# Designing a minibinder against MaoC domain protein dehydratase

The target is MaoC domain protein dehydratase.

Target sequence: MPSFNIREGGALPRRDFKADTVQLFLYNAAIWNPHRIHYDLSYTQEHEGHPQLLIDGPLQGDWLTQMVEEWLDGEGELTAFRYSNRQAAYIGEVLIAEGRVTSCDGMVAELSLCLTKQDGITTTVAVANVRFT

Starting binder: MDYDLEYDADKGNTVSLNVDLKNPESIASARAQYNAMALKRLRRKAGLKDFDKDLDKVLDLQAEQRDKNHDAVEKSIEKHKGEDSATLRLPID

The predicted pose of the binder on its target:
């Protein structure tokens, strides 16, 4: 029997995420992401029109998969994941990760996931598929 | 595609990425996204949960994989020579 209650419409435990300057710098180094919007404030403001440095799209994807892995708690694994970045997220902002089971059958589940700013703007949407062990 | 990145273990353990082949920034972004997914899987296998505390190990893992990742992206781009855009399908693990 699964060790946690899995049903269509069930919510994953919510997570809040935030990146500071150091985390953002190290993350970009680790993934070889040279885009100036992540480290060059003058460029970001003057050429891209953003008020602050941007949080990487892939970092937001990583945060969503982290929420899923914490929910699984070693009793399943991610078998598919897809995401789309919809709106800019900025350094220092708190992003709220939420997820919901959209379908399940006791062996597998599909999850709908999102990251949302505190003002309600969705920055990232994703779908994950998991298989329980 | 409506997604920036797609990973699917049941379709050959692949990552799919849309890229504008005429835009060097799009290529660099696709490479970074692929590196991020590959690094996520390497960290999971190595049990490295805390990125900040394990930074040296995380960077070493990525350095070992980086050349392979970049070669895979380059080979995939070459298969689309002459196209304006493509969906790259890259092996992972």
């Amino acid at each position: 029997m699964p060790s946690f209650n899995i049903r269509e419409g069930g919510a994953l435990p919510r997570r809040d995420f935030k990146a500071d300057t150091v985390q953002l710098f190290l993350y970009n180094a680790a993934i070889w992401n040279p885009h100036r919007i992540h480290y060059d404030l003058s460029y970001t403001q003057e050429h891209e029109g953003h008020p602050q440095l941007l949080i990487d799209g892939p970092l937001q994807g990583d945060w969503l998969t982290q929420m899923v892995e914490e929910w699984l708690d070693g009793e399943g694994e991610l078998t598919a994941f897809r995401y789309s970045n919809r709106q800019a997220a900025y350094i220092g902002e708190v992003l709220i990760a939420e997820g919901r089971v959209t379908s399940c059958d006791g062996m597998v589940a599909e999850l709908s996931l999102c990251l949302t700013k505190q003002d309600g703007i969705t920055t990232t949407v994703a779908v994950a598929n998991v298989r329980f062990t | 595609m409506d997604y920036d990145l797609e990973y699917d273990a049941d379709k050959g353990n692949t990552v799919s990425l849309n890229v504008d082949l005429k835009n060097p920034e799009s290529i660099a972004s696709a490479r970074a996204q692929y590196n991020a997914m590959a690094l996520k899987r390497l960290r999971r296998k190595a049990g490295l949960k805390d990125f900040d505390k394990d930074l040296d190990k995380v960077l070493d893992l990525q350095a070992e994989q980086r050349d392979k990742n970049h070669d895979a992206v380059e080979k995939s781009i070459e298969k689309h020579k002459g196209e304006d855009s493509a969906t790259l399908r890259l092996p992972i693990d």

All structures and binding outcomes here are computed predictions, and none has been measured.

## Mutant 1

How do L5Y and D8L, in the binder's first strand, affect the starting design?

Result: The mutant ranks worse, so the start remains the running best. Binder L5 packs against target Y83 and pairs with its backbone, whereas Y5 rests against target N85. Binder Y7 also loses its packing on target T79 and A80. Disturbed strand pairing may outweigh a new salt bridge from binder R43 to target D62.

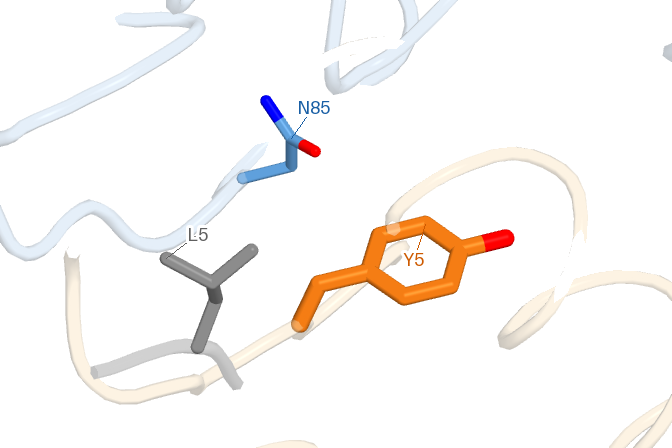
L5Y near target N85, with the old binder overlaid on the new pose, the old side chain gray, the new one orange and target residues blue. Dashes in these pictures mark polar contacts in a single prediction; a bond that most other predictions lack is treated as absent in the text.

## Mutant 2

What happens with E6H in the strand and L39R in the first helix?

Result: The pair is computed to be strongly unfavorable. Binder E6 originally lies against target R82, and L39 grazes target A30 and I31. The mutant cannot be placed reliably on the target, so contacts cannot explain the drop.

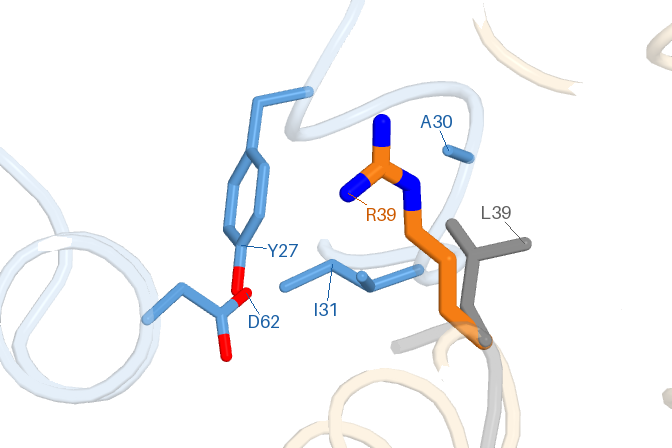
L39R with target Y27, A30, I31 and D62.

## Mutant 3

How does the binder fare with R44K in the first helix and R66N in the second?

Result: It ranks better and becomes the running best, carrying both changes forward. Binder K44 keeps the salt bridge to target E69. Binder N66 still packs against target W32 and takes over from binder Q62 in hydrogen bonding to the target's A30 backbone. A short amide may suit this spot, though neither change is tested alone.

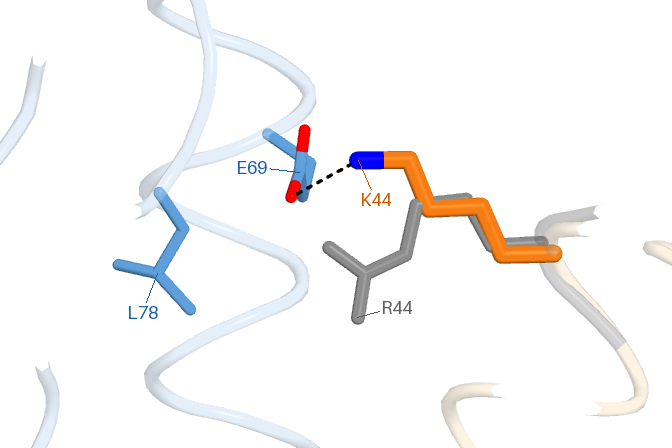
R44K with target E69 and L78.

## Mutant 4

What follows from A9L, just past the strand, and N35Y in the first helix?

Result: This mutant ranks far worse than the running best. Binder L9 retains alanine's contacts with target T79. Binder Y35 lies against target I31 and W32 but lacks asparagine's hydrogen bond to the I31 backbone, for which aromatic packing may be a poor substitute.

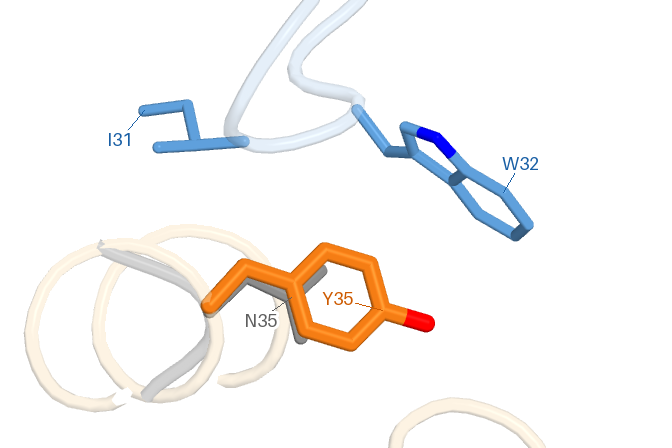
N35Y with target I31 and W32.

## Mutant 5

Where does the binder rank with D4E in the strand and N35S?

Result: It ranks worse. Binder E4 stays paired with target Y83 but loses aspartate's hydrogen bond to the target's N85 backbone. Binder S35 likewise touches target I31 without bonding to its backbone. Both bonds seem to depend on side-chain length as well as polarity.

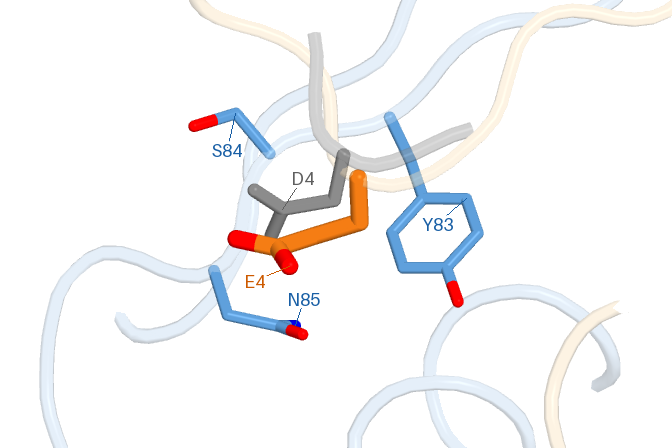
D4E with target Y83, S84 and N85.

## Mutant 6

What is the effect of A9G together with E25T in the first helix?

Result: The changes are computed to be unfavorable. Binder G9 keeps the backbone bond to target T79 but has no methyl group to pack there, and T25 gives up a faint contact with target H35. Binder D4 also unpairs from target Y83, suggesting a looser strand.

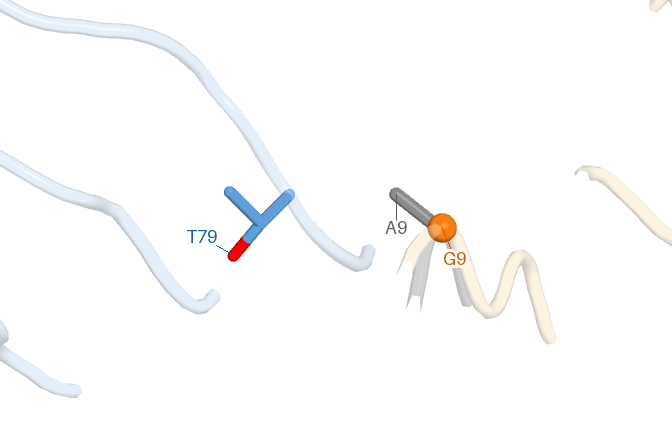
A9G with target T79.

## Mutant 7

How do N35P and N66K, one in each contacting helix, compare with the running best?

Result: They rank far worse. Both replaced asparagines bond to the target's backbone, at I31 and A30 respectively. Proline cannot donate a hydrogen bond and tends to distort helices, but with no dependable model of the complex, that explanation remains a guess.

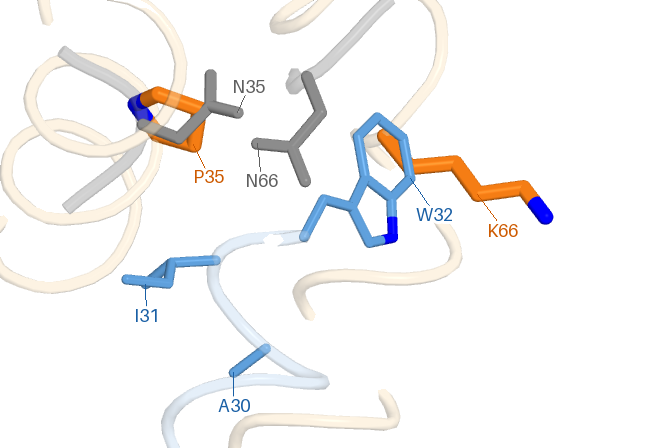
N66K and N35P with target A30, I31 and W32.

## Mutant 8

What do the strand changes D4W and D8N do?

Result: The design ranks worse. Binder W4 leans on target R82, abandoning aspartate's bonds to target Y83 and N85, while binder Y3 loses its packing on R82. Binder N8 settles against target A80, apparently too little to compensate.

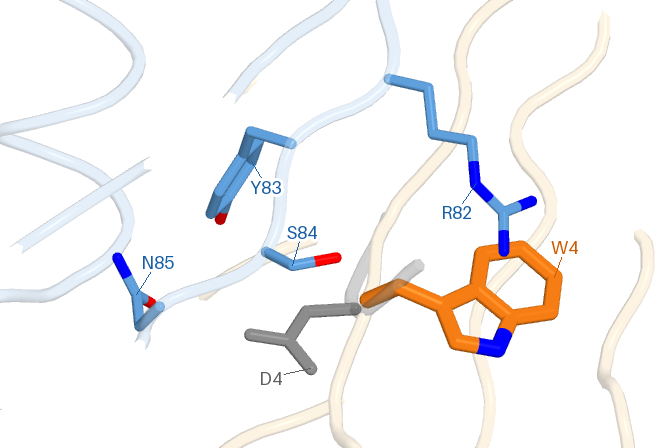
D4W with target R82, Y83, S84 and N85.

## Mutant 9

How does Y3M, just before the strand, fare alongside N35K, A36M and K40W in the first helix?

Result: The combination is computed to be unfavorable. Binder M3 and M36 find new packing, but K35 loses the bond to the target's I31 backbone. Binder W40 touches target L78 in place of lysine's salt bridge to target D62 and hydrogen bond to T65. The added packing probably fails to repay these polar losses.

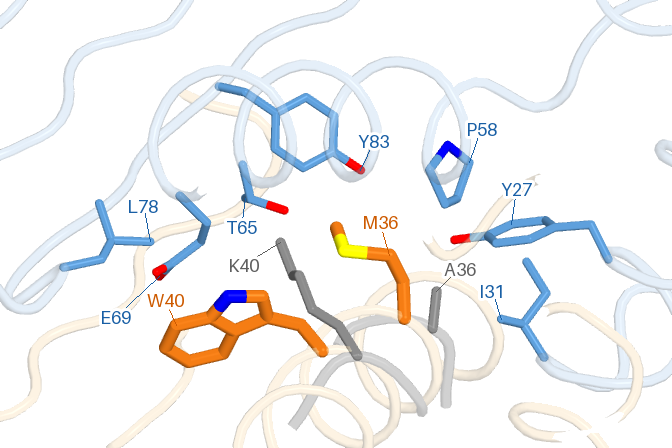
A36M and K40W among target residues including P58, T65, L78 and Y83.

## Mutant 10

What comes of combining Y3E, L5M, E6A and K40G?

Result: The ranking is essentially unchanged, and the running best stays. Binder G40 loses the links to target D62 and T65, and A6 only brushes target R82. Meanwhile, binder M5 keeps its pairing with target Y83 and reaches F81, and binder M1 packs along target R82 to S84. Gains and losses may cancel.

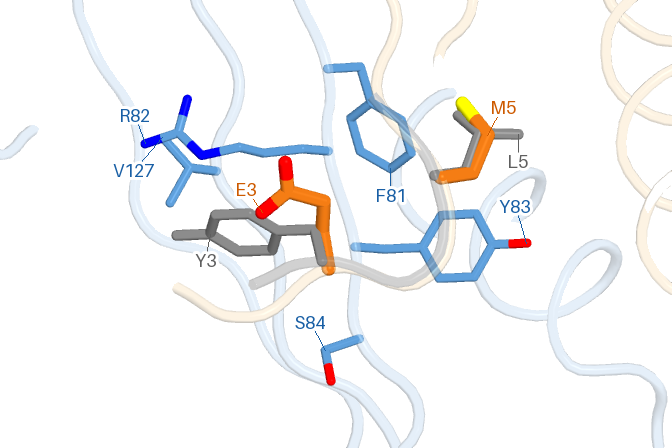
L5M and Y3E with target F81, R82, Y83, S84 and V127.

## Mutant 11

How does the design respond to D4K, E6D, N66Q and the first-helix change Q33N?

Result: It ranks worse. The binder shifts on the target, and its positions 4 and 5 both unpair from target Y83, while D6 leaves target R82. Binder N33 still bonds to Y83, but Q66 misses the target's A30 backbone. The displaced strand is a plausible cause.

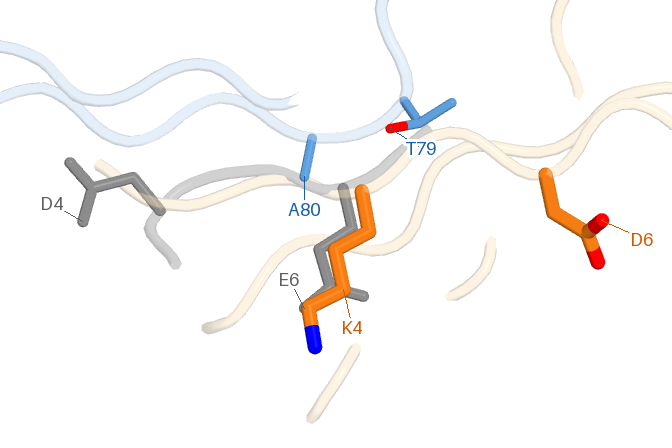
D4K and E6D near target T79 and A80, with the old binder overlaid on the new pose.

## Mutant 12

What if N35Y is paired with D67T in the second helix?

Result: This is computed to be strongly unfavorable. Binder position 67 hardly touches target W32 before or after, while Y35 again trades the bond to the target's I31 backbone for packing on W32. Together with mutant 4, this points to N35Y as the likely liability.

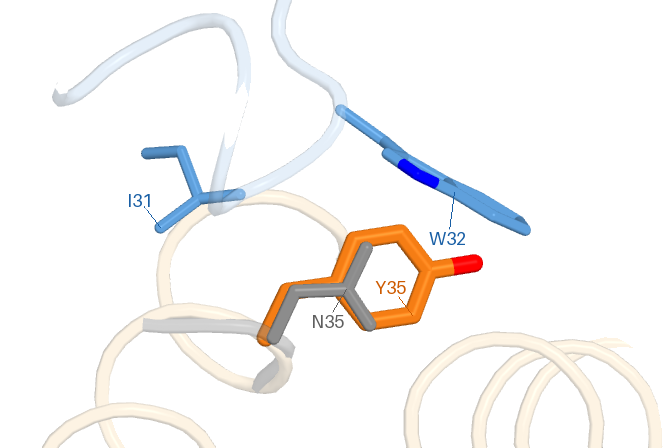
N35Y beside target I31 and W32.

## Mutant 13

Where do E6A, N35P, the loop change F51Y and V58T in the second helix leave the design?

Result: The mutant ranks far worse. Binder Y51 keeps its contact with target Y27 and adds hydrogen bonds to target D62 and Q66. However, binder positions 35 and 66 lose their bonds to the target's backbone, and binder E25 approaches the like-charged target E48. Proline may be disrupting how the helices sit.

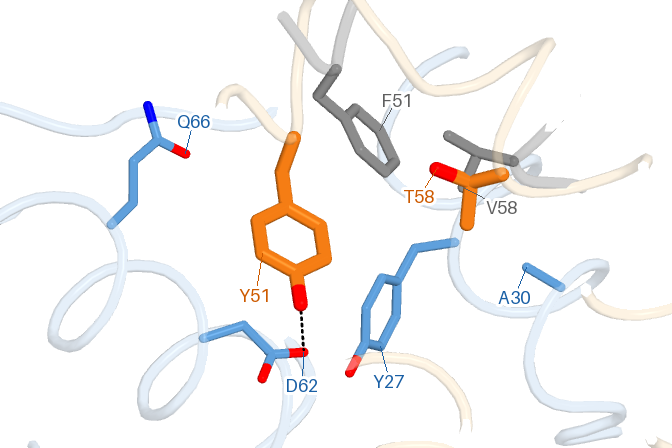
F51Y and V58T near target Y27, A30, D62 and Q66, with the old binder overlaid on the new pose.

## Mutant 14

What is the outcome of D4G with K44M?

Result: The pair ranks far worse. Binder G4 loses the bonds to target Y83 and N85, and the strand slips out of register: binder Y3 now pairs with target Y83, and L5 with target F81. Uncharged binder M44 exchanges the salt bridge to target E69 for contact with L78. Either loss could contribute.

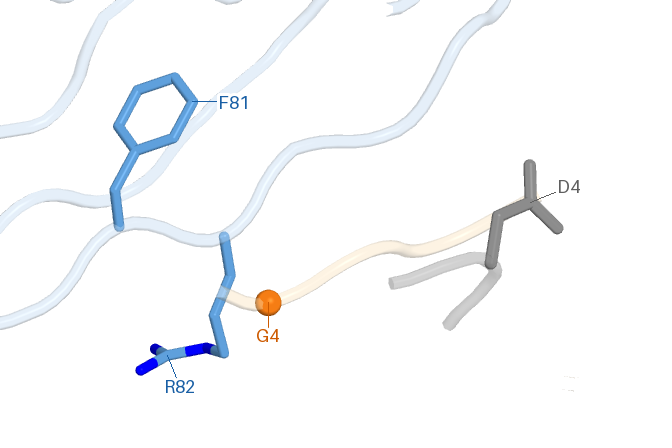
D4G near target F81 and R82, with the old binder overlaid on the new pose.

## Mutant 15

How do A9Q and V58A affect the ranking?

Result: They are computed to be unfavorable. Binder Q9 retains alanine's backbone bond and packing with target T79, and binder position 58 has no consistent target contact in either form. The contacts do not explain this result.

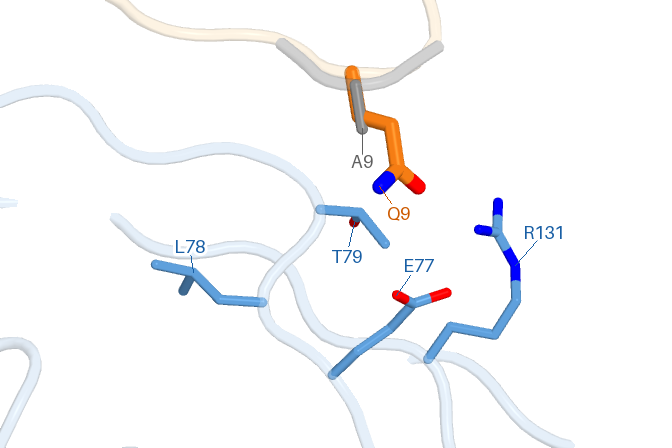
A9Q with target E77, L78, T79 and R131.

## Mutant 16

What happens when Y3E and L5F join A28Q and K40R in the first helix?

Result: The mutant ranks better, and all four changes enter the running best. Binder F5 preserves the pairing with target Y83 and packs against both F81 and Y83, an aromatic patch that plausibly suits its ring. Binder Q28 reaches target P34, and R40 keeps lysine's links to target D62 and T65. Binder E3 makes less contact than tyrosine does, and no single change can be credited.

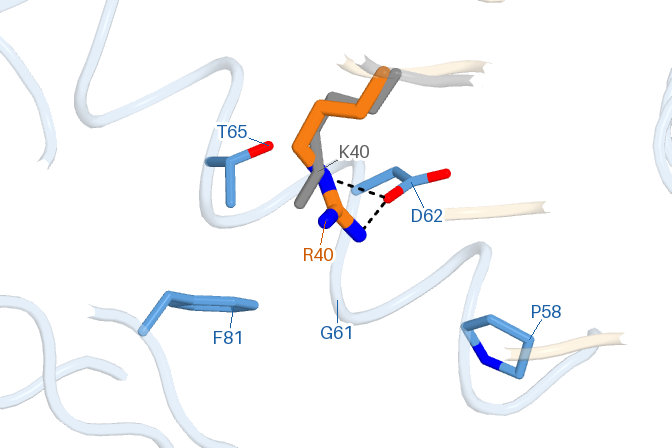
K40R with target P58, G61, D62, T65 and F81.

## Mutant 17

How do Q33H in the first helix and D50L in the following loop fare?

Result: The pair is computed to be favorable and is kept in the running best. Binder H33 retains the hydrogen bond to target Y83 and packs against P58 and Y83. Binder D50 only skims target Q66, whereas L50 packs on target Y27 and D62 and bonds to Q66 through its backbone. Added packing, and removing a negative charge near D62, may both help. Binder R43 also replaces K44 as a salt-bridge partner of target E69.

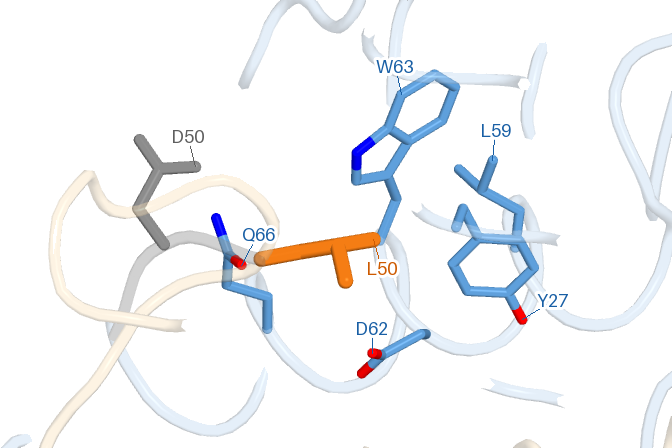
D50L with target Y27, L59, D62, W63 and Q66.

## What this target wants from a binder

The overall best is mutant 17, which ranks far better than the start and has a confidently predicted interface. It carries Y3E, L5F, A28Q, Q33H, K40R, R44K, D50L and R66N.

Final binder: MDEDFEYDADKGNTVSLNVDLKNPESIQSARAHYNAMALRRLRKKAGLKLFDKDLDKVLDLQAEQNDKNHDAVEKSIEKHKGEDSATLRLPID

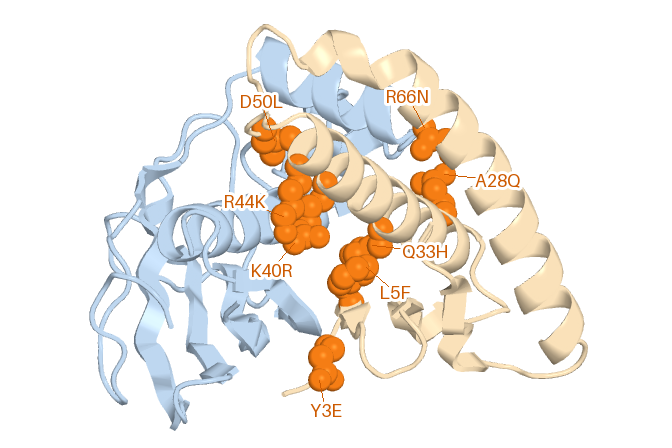
The final complex, with the target pale blue, the binder pale orange and side chains that differ from the start as orange spheres.

Because changes come in groups, preferences at single positions are inferences. The predictions favor a binder strand paired with the target's backbone from T79 to Y83. On the binder, this means aspartate at 4 to reach the target's N85 backbone, a nonpolar side chain such as phenylalanine at 5 against target F81 and Y83, and alanine at 9.

In the binder's helices, they favor asparagines at 35 and 66 to bond to the target's backbone at I31 and A30, and histidine at 33 against target P58 and Y83. Positive side chains at binder 40, 43 and 44 complement target D62 and E69, while nonpolar residues at binder 50 and 51 cover target Y27.

The predictions argue against shifting the strand's register or trading hydrogen bonds to the target's backbone for bulk. Above all, they disfavor replacing binder D4, A9 or N35, since every mutant that does so ranks worse.